Substitutions in a nanobody against a bacterial coiled coil domain-containing protein

The surface in question was a helical face of a bacterial coiled coil domain-containing protein, formed by stretches near the two ends of its chain. Lysines and arginines lay there among leucines, alanines, a methionine and an aspartate. The binder was a nanobody (VHH) of 114 residues.

Target sequence: MALTRADLDKLVQDLKQRRDELRVKMSLARAEARDEWEKLEQKWEELEAKLEAKADKLEDVAEETTENLEAALELAAEELKKGYARIRAML

Starting nanobody: QVQLQESGGGLVQAGGSLRLSCAASGSISSFDFVGWYRQAPGKQREFVAISVDDDLTYAGSVKGRFTISRDNAKNTVYLQMNSLEPEDTAVYYCNVEKNFDEYWGQGTQVTVSA

All structures were predicted, and every effect on binding was computed from them, not measured. Residues are numbered sequentially along each chain, without an antibody numbering scheme. Each candidate carried one substitution in the nanobody and was compared with its parent, the best design up to that point.

1. Phe33Ala removed an aromatic ring from CDR1. The starting nanobody could not be placed reliably on the target, so Phe33 had no assignable partners. The substitution strengthened the predicted interaction, and this candidate became the parent. Ala33 only grazed target Ala85, which suggests that the benefit lay in removing bulk that had kept the surfaces apart.

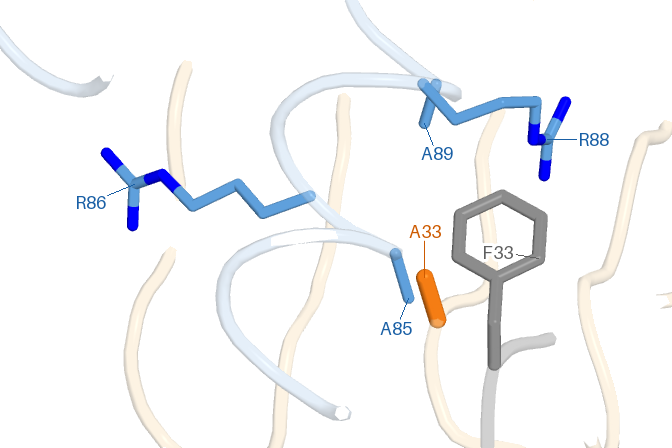
Phe33Ala near target Ala85, Arg86, Arg88 and Ala89, with the old side chain in gray, the new one in orange and the target residues in blue. The close-ups each come from a single predicted structure, whose polar contacts are dashed; only those that persist from model to model count as bonds in the text.

2. Asn99Tyr enlarged a CDR3 residue that had just brushed target Lys81. Grafting it onto the parent improved the modelled grip, and it was carried forward. Tyr99 lay against target Leu11, Asp14 and Lys81 and hydrogen bonded to Asp14. The ring probably covered nonpolar surface beyond the reach of asparagine while still offering a polar group to the aspartate.

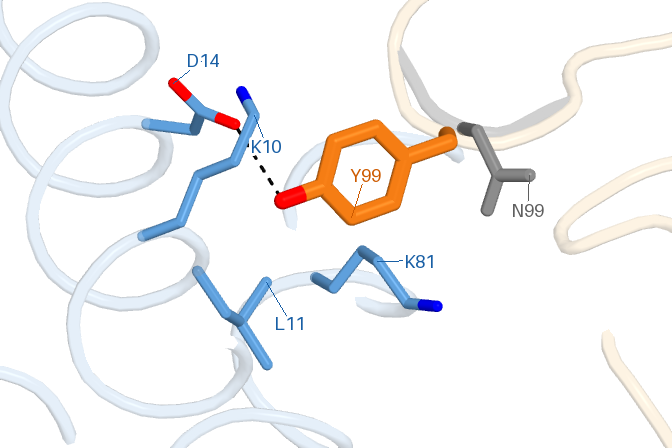
Asn99Tyr with target Lys10, Leu11, Asp14 and Lys81.

3. Glu97Tyr replaced a CDR3 acid that formed salt bridges with target Arg18 and Arg88 and rested on Ala85. The prediction was for severely impaired binding, and the parent was kept. The candidate had no reliable placement on the target. Losing the negative charge between the arginines was a likely cause, perhaps compounded by the bulk of the ring.

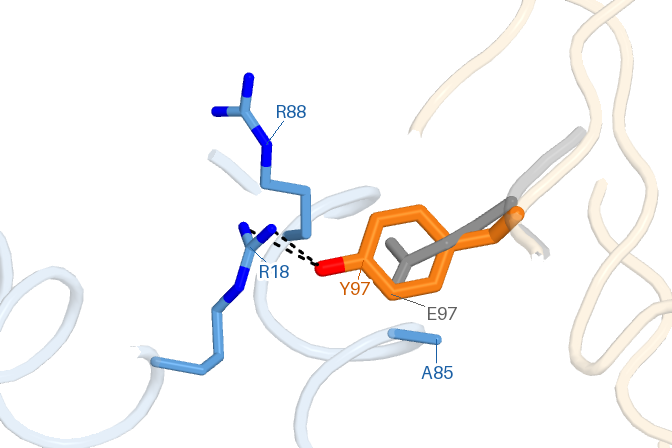
Glu97Tyr with target Arg18, Ala85 and Arg88.

4. Asp53Tyr changed a CDR2 residue that lay against target Lys82 and formed a salt bridge with it. The candidate was predicted to bind far worse and was dropped. Tyr53 still touched the lysine but could not pair with its charge, which was probably the main cost. Binder Tyr99 also lost target Lys81. Binder Phe47 reached target Ala89, and binder Asp32 was no longer close to the like charge of target Glu78, but these changes evidently did not compensate.

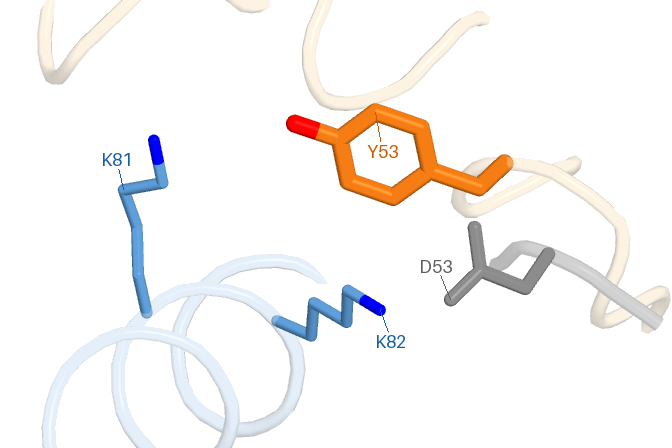
Asp53Tyr beside target Lys81 and Lys82.

5. Asn95Leu altered a CDR3 residue that hydrogen bonded to target Arg88. It greatly weakened the computed interaction and was not retained. No dependable arrangement of the complex emerged. Leucine is close to asparagine in size but its side chain cannot hydrogen bond, so the arginine seems to have needed a polar partner here.

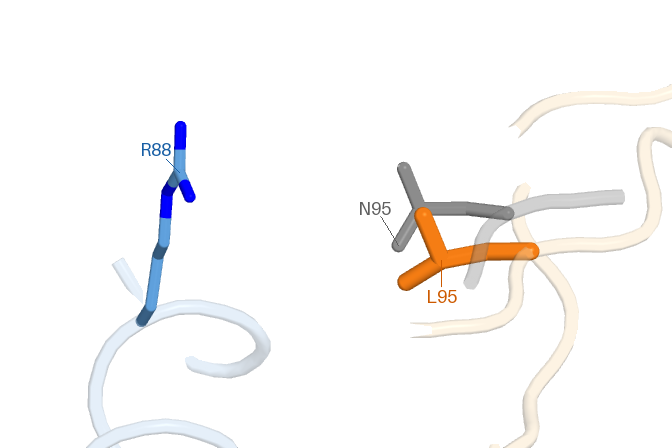
Asn95Leu beside target Arg88.

6. Asp32Pro removed a CDR1 acid that touched target Lys81 and made a salt bridge to it, while sitting close to the negative charge of target Glu78. On the parent, it loosened the predicted grip sharply and was discarded. The position of the nanobody became uncertain. The lost charge pair may have been responsible, although proline could also have distorted the loop.

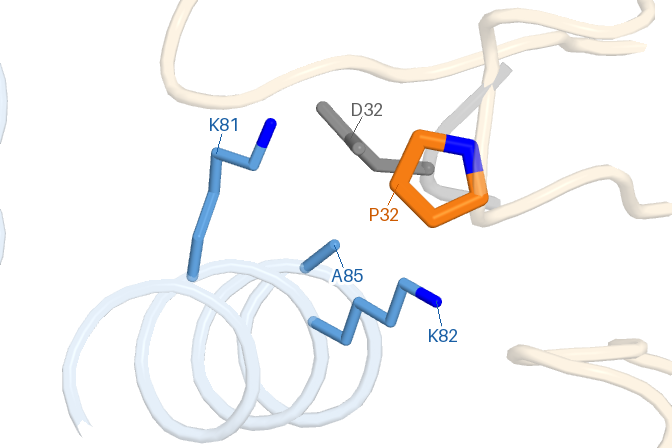
Asp32Pro laid onto the parent's pose, with target Lys81, Lys82 and Ala85.

7. Glu102Asp shortened a CDR3 acid that ran along target Arg88 and paired with its charge. Modelled binding was impaired, and Glu102 stayed. Asp102 kept the salt bridge but lost the packing, so the extra methylene of glutamate appeared useful. Elsewhere, binder Tyr37 lost its hydrogen bond to the backbone of target Ala89 and binder Tyr99 left target Lys81, while binder Phe47 gained contact with target Ala89.

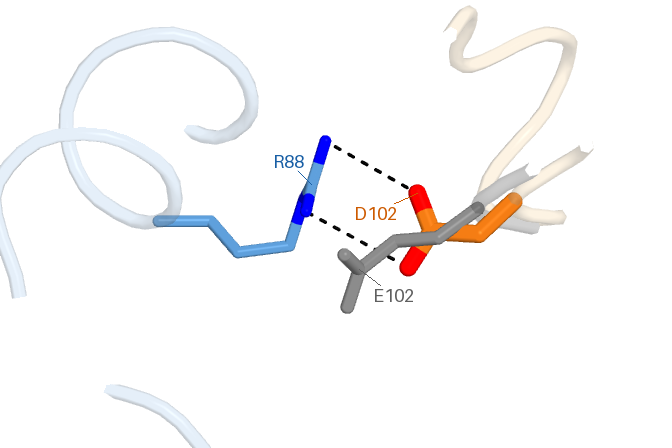
Glu102Asp beside target Arg88.

8. Phe100Leu replaced a CDR3 ring nestled among target Leu11, Asp14, Leu15, Arg18 and Lys81. This nanobody was expected to bind much worse and was set aside. Leu100 still met Asp14 and Arg18, with a backbone hydrogen bond to the latter, but missed the leucines and Lys81. Binder Tyr99 also lost its packing against target Asp14 and Lys81. Hydrophobicity alone was apparently insufficient, and the phenyl ring may have both filled the patch and supported its neighbour.

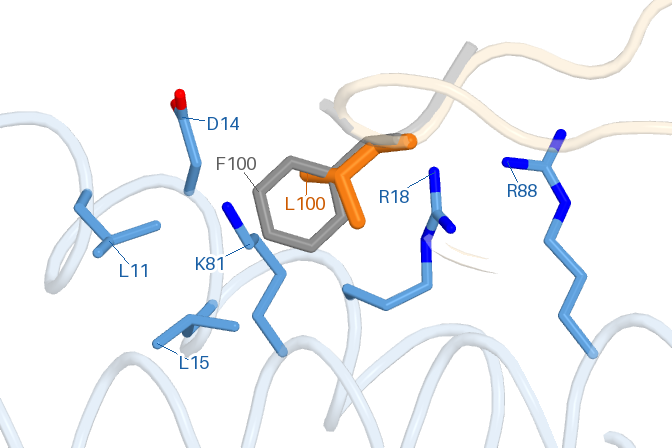
Phe100Leu among target Leu11, Asp14, Leu15, Arg18, Lys81 and Arg88.

9. Tyr99Gly stripped away the CDR3 side chain that covered target Leu11, Asp14 and Lys81 and hydrogen bonded to Asp14. The predicted interaction became far weaker, and the parent stood. The candidate found no convincing position on the target. Glycine offered nothing in place of the ring and probably made the loop more flexible too.

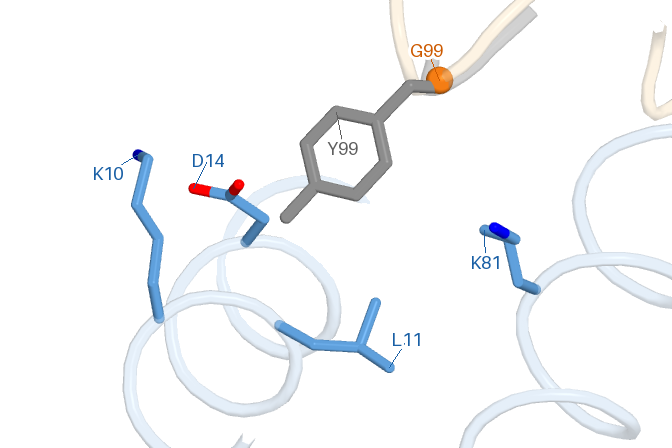
Tyr99Gly with target Lys10, Leu11, Asp14 and Lys81.

10. Glu97Asp shortened the CDR3 acid that bridged target Arg18 and Arg88 and touched Ala85. Introducing it loosened the modelled grip drastically, so it went no further. The complex had no trustworthy geometry. Since the charge was unchanged, reach was the likely problem: aspartate may have been too short to engage both arginines.

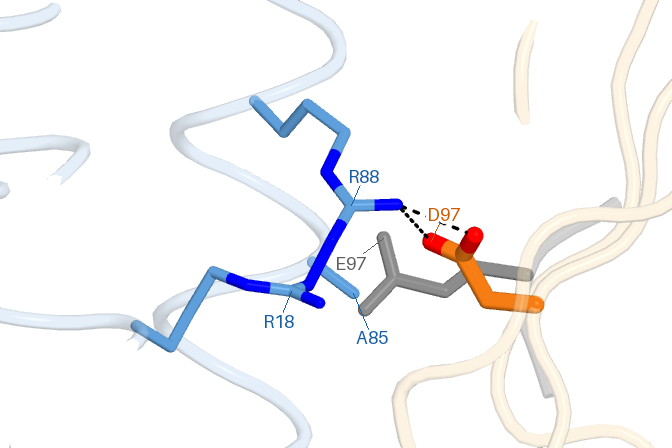
Glu97Asp with target Arg18, Ala85 and Arg88.

11. Ile50Val trimmed a carbon from a CDR2 residue resting on target Ala89. The prediction was for improved binding, and this candidate became the parent. Val50 kept that contact, while binder Phe47 in the framework now met target Ala89 and Met90, and binder Thr57 met Met90 as well. The smaller side chain plausibly let its neighbours settle closer to the helix.

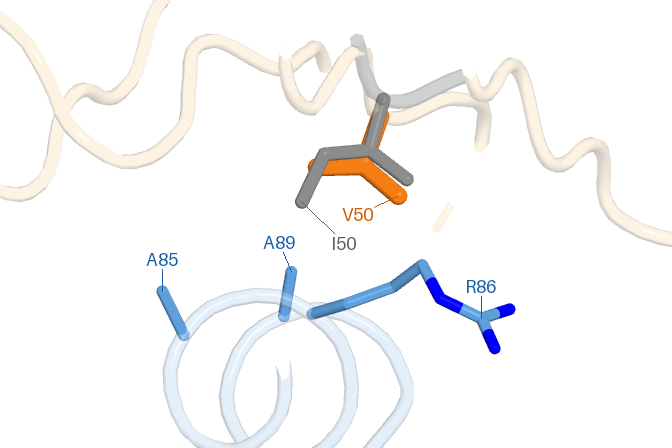
Ile50Val near target Ala85, Arg86 and Ala89.

12. Tyr99Gly was tried again, now alongside Val50, in a parent whose Tyr99 still contacted target Leu11, Asp14 and Lys81 and hydrogen bonded to Asp14. It made the nanobody bind far worse in the prediction and was rejected. This time the complex could be placed, but Gly99 made no consistent contact. Hydrogen bonds from binder Tyr37 to target Arg88 and from binder Thr57 to target Arg86 disappeared, although binder Glu97 gained packing against Arg88. The improved fit around Val50 apparently could not stand in for the tyrosine.

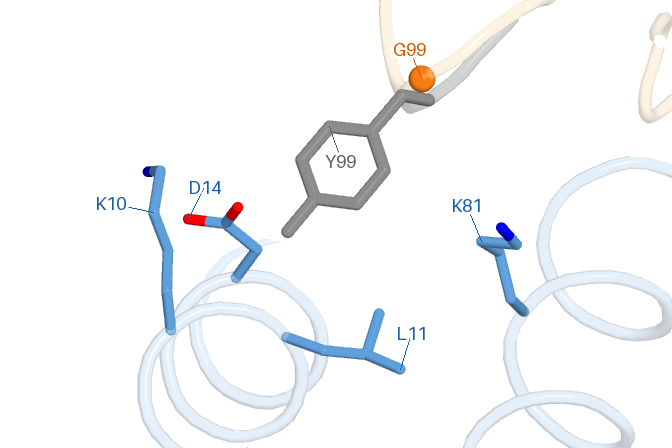
Tyr99Gly near target Lys10, Leu11, Asp14 and Lys81.

13. Val52Ile added a carbon to a CDR2 residue lying against target Lys82 and Arg86. It weakened the computed interaction greatly, and Val52 was kept. Ile52 retained those partners and also reached target Ala85, but binder Ala33 lost Ala85 and binder Phe47 came away from target Ala89 and Met90. The added bulk seems to have won a local contact by propping the surrounding interface open.

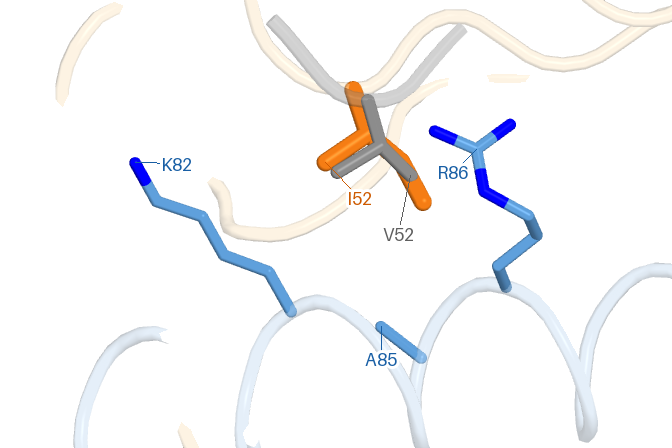
Val52Ile with target Lys82, Ala85 and Arg86.

14. Ala33Val put a branched side chain where the CDR1 alanine sat against target Ala85. Added to the parent, it left the predicted grip much looser and was not adopted. No binding orientation could be trusted. The same had been true with phenylalanine here, suggesting that there was room for little more than a methyl group.

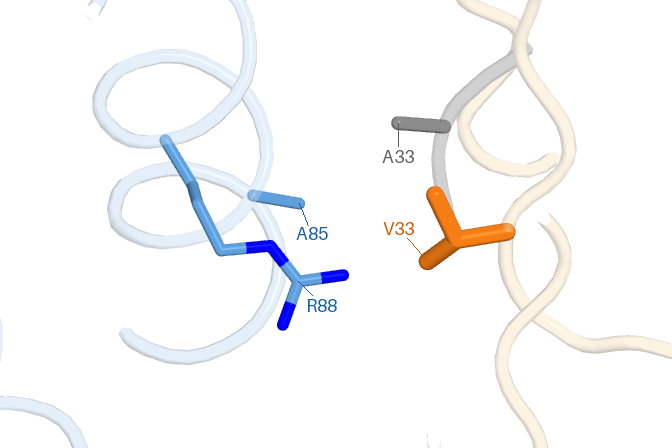
Ala33Val beside target Ala85 and Arg88.

15. Phe100Tyr added a hydroxyl to the CDR3 residue that contacted target Leu11, Asp14, Leu15, Arg18 and Lys81 and, in this parent, made a backbone hydrogen bond to Arg18. Modelled binding was heavily impaired, and the parent remained. Tyr100 kept only its packing against Arg18. Binder Asp32 and Ala33 lost their packing with target Lys81 and Ala85, respectively, and binder Tyr37 lost its hydrogen bond to target Arg88, while binder Glu97 gained packing against that arginine. The hydroxyl was probably too bulky or too polar for the space by the leucines.

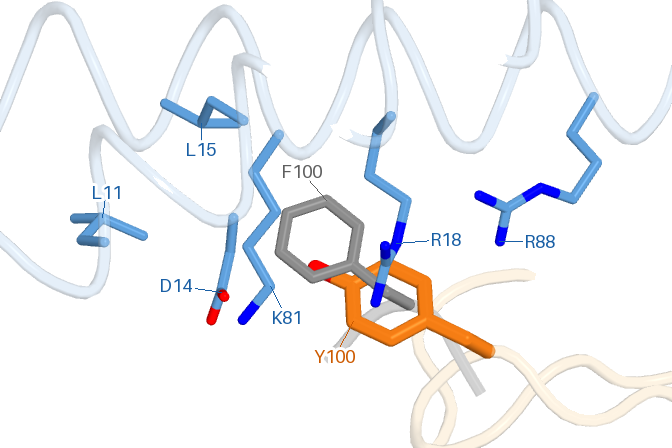
Phe100Tyr among target Leu11, Asp14, Leu15, Arg18, Lys81 and Arg88.

16. Tyr99Lys placed a flexible, positive side chain where the CDR3 tyrosine met target Leu11, Asp14 and Lys81. The candidate was predicted to bind far worse and was dropped. Lys99 could in principle have paired with Asp14, but it found no stable partner. Loss of the ring was the likely cause, possibly with repulsion from nearby target lysines.

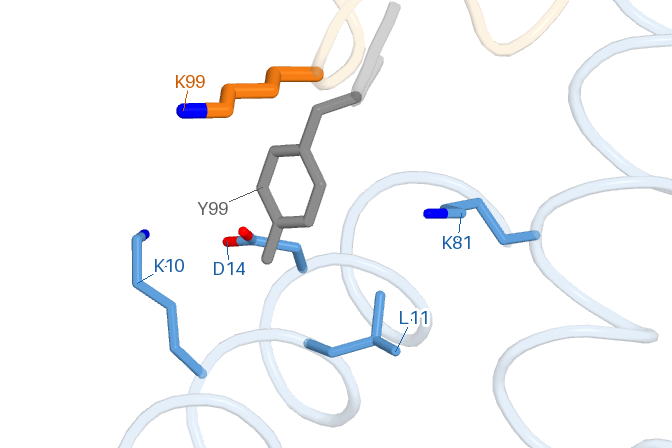
Tyr99Lys with target Lys10, Leu11, Asp14 and Lys81.

17. Asp32Trp put a large aromatic residue in place of the CDR1 acid that touched target Lys81 and paired with its charge. It severely weakened the predicted interaction and was discarded. The nanobody had no well-defined position. Crowding may have contributed, but the similar result with proline pointed to the missing salt bridge as a shared cause.

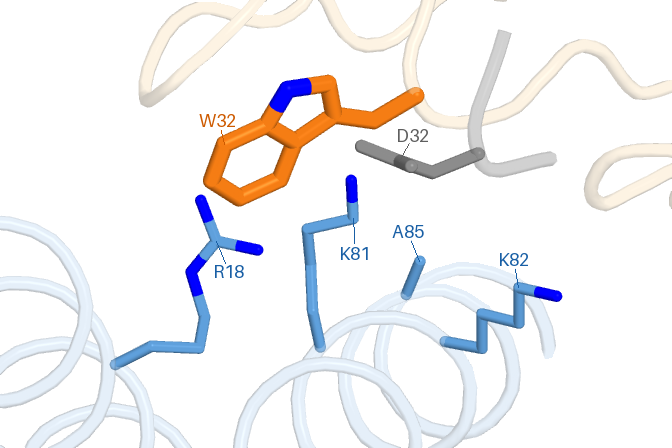
Asp32Trp near target Arg18, Lys81, Lys82 and Ala85.

18. Glu97Asn introduced a shorter, neutral amide where the CDR3 glutamate rested on target Ala85 and linked Arg18 and Arg88. Grafting it onto the parent greatly loosened the modelled grip, and Glu97 was retained. No reliable complex was obtained. Together with the tyrosine and aspartate results, this suggested a need for both the charge and the length of glutamate.

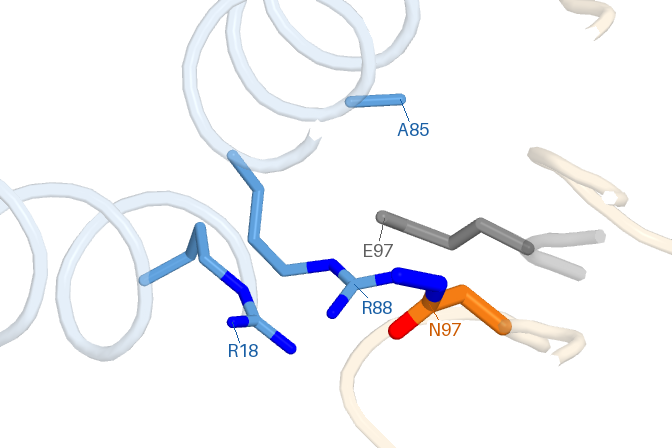
Glu97Asn with target Arg18, Ala85 and Arg88.

The best design overall was candidate 11, carrying Phe33Ala + Ile50Val + Asn99Tyr. It was predicted to bind far better than the starting nanobody, although confidence in its modelled interface was only moderate.

Final nanobody: QVQLQESGGGLVQAGGSLRLSCAASGSISSFDAVGWYRQAPGKQREFVAVSVDDDLTYAGSVKGRFTISRDNAKNTVYLQMNSLEPEDTAVYYCNVEKYFDEYWGQGTQVTVSA

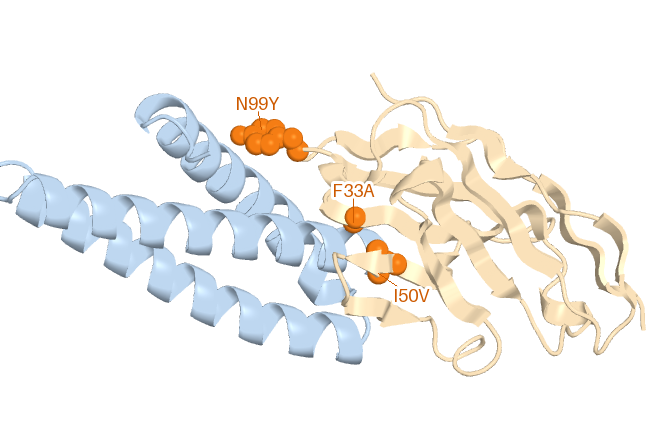
The whole final complex, with the target in pale blue, the binder in pale orange and the side chains that differ from the start as orange spheres.

Against this largely basic surface, the predictions favored well-placed acids on the binder: Glu97 between target Arg18 and Arg88, Asp32 at target Lys81, Asp53 at target Lys82 and Glu102 along target Arg88. Glutamate was preferred to aspartate at both 97 and 102, and the polar Asn95 was preferred to leucine as a further partner for Arg88. Binder Asp55 and Thr57 engaged target Arg86, and framework Tyr37 and Phe47 together covered target Arg88 to Met90, but these binder positions were never varied, so their preferences remained untested.

The predictions also favored aromatic rings in CDR3, specifically Tyr99 and Phe100, over the patch formed by target Leu11, Asp14, Leu15 and Lys81. Along the helix from target Lys82 to Ala89 they favored small nonpolar binder residues, namely Ala33, Val50 and Val52, which probably allowed a close approach. The changes to avoid, by these predictions, were enlarging those small residues, neutralizing or shortening the tested acids, making position 95 nonpolar, removing either aromatic ring and adding a hydroxyl to Phe100.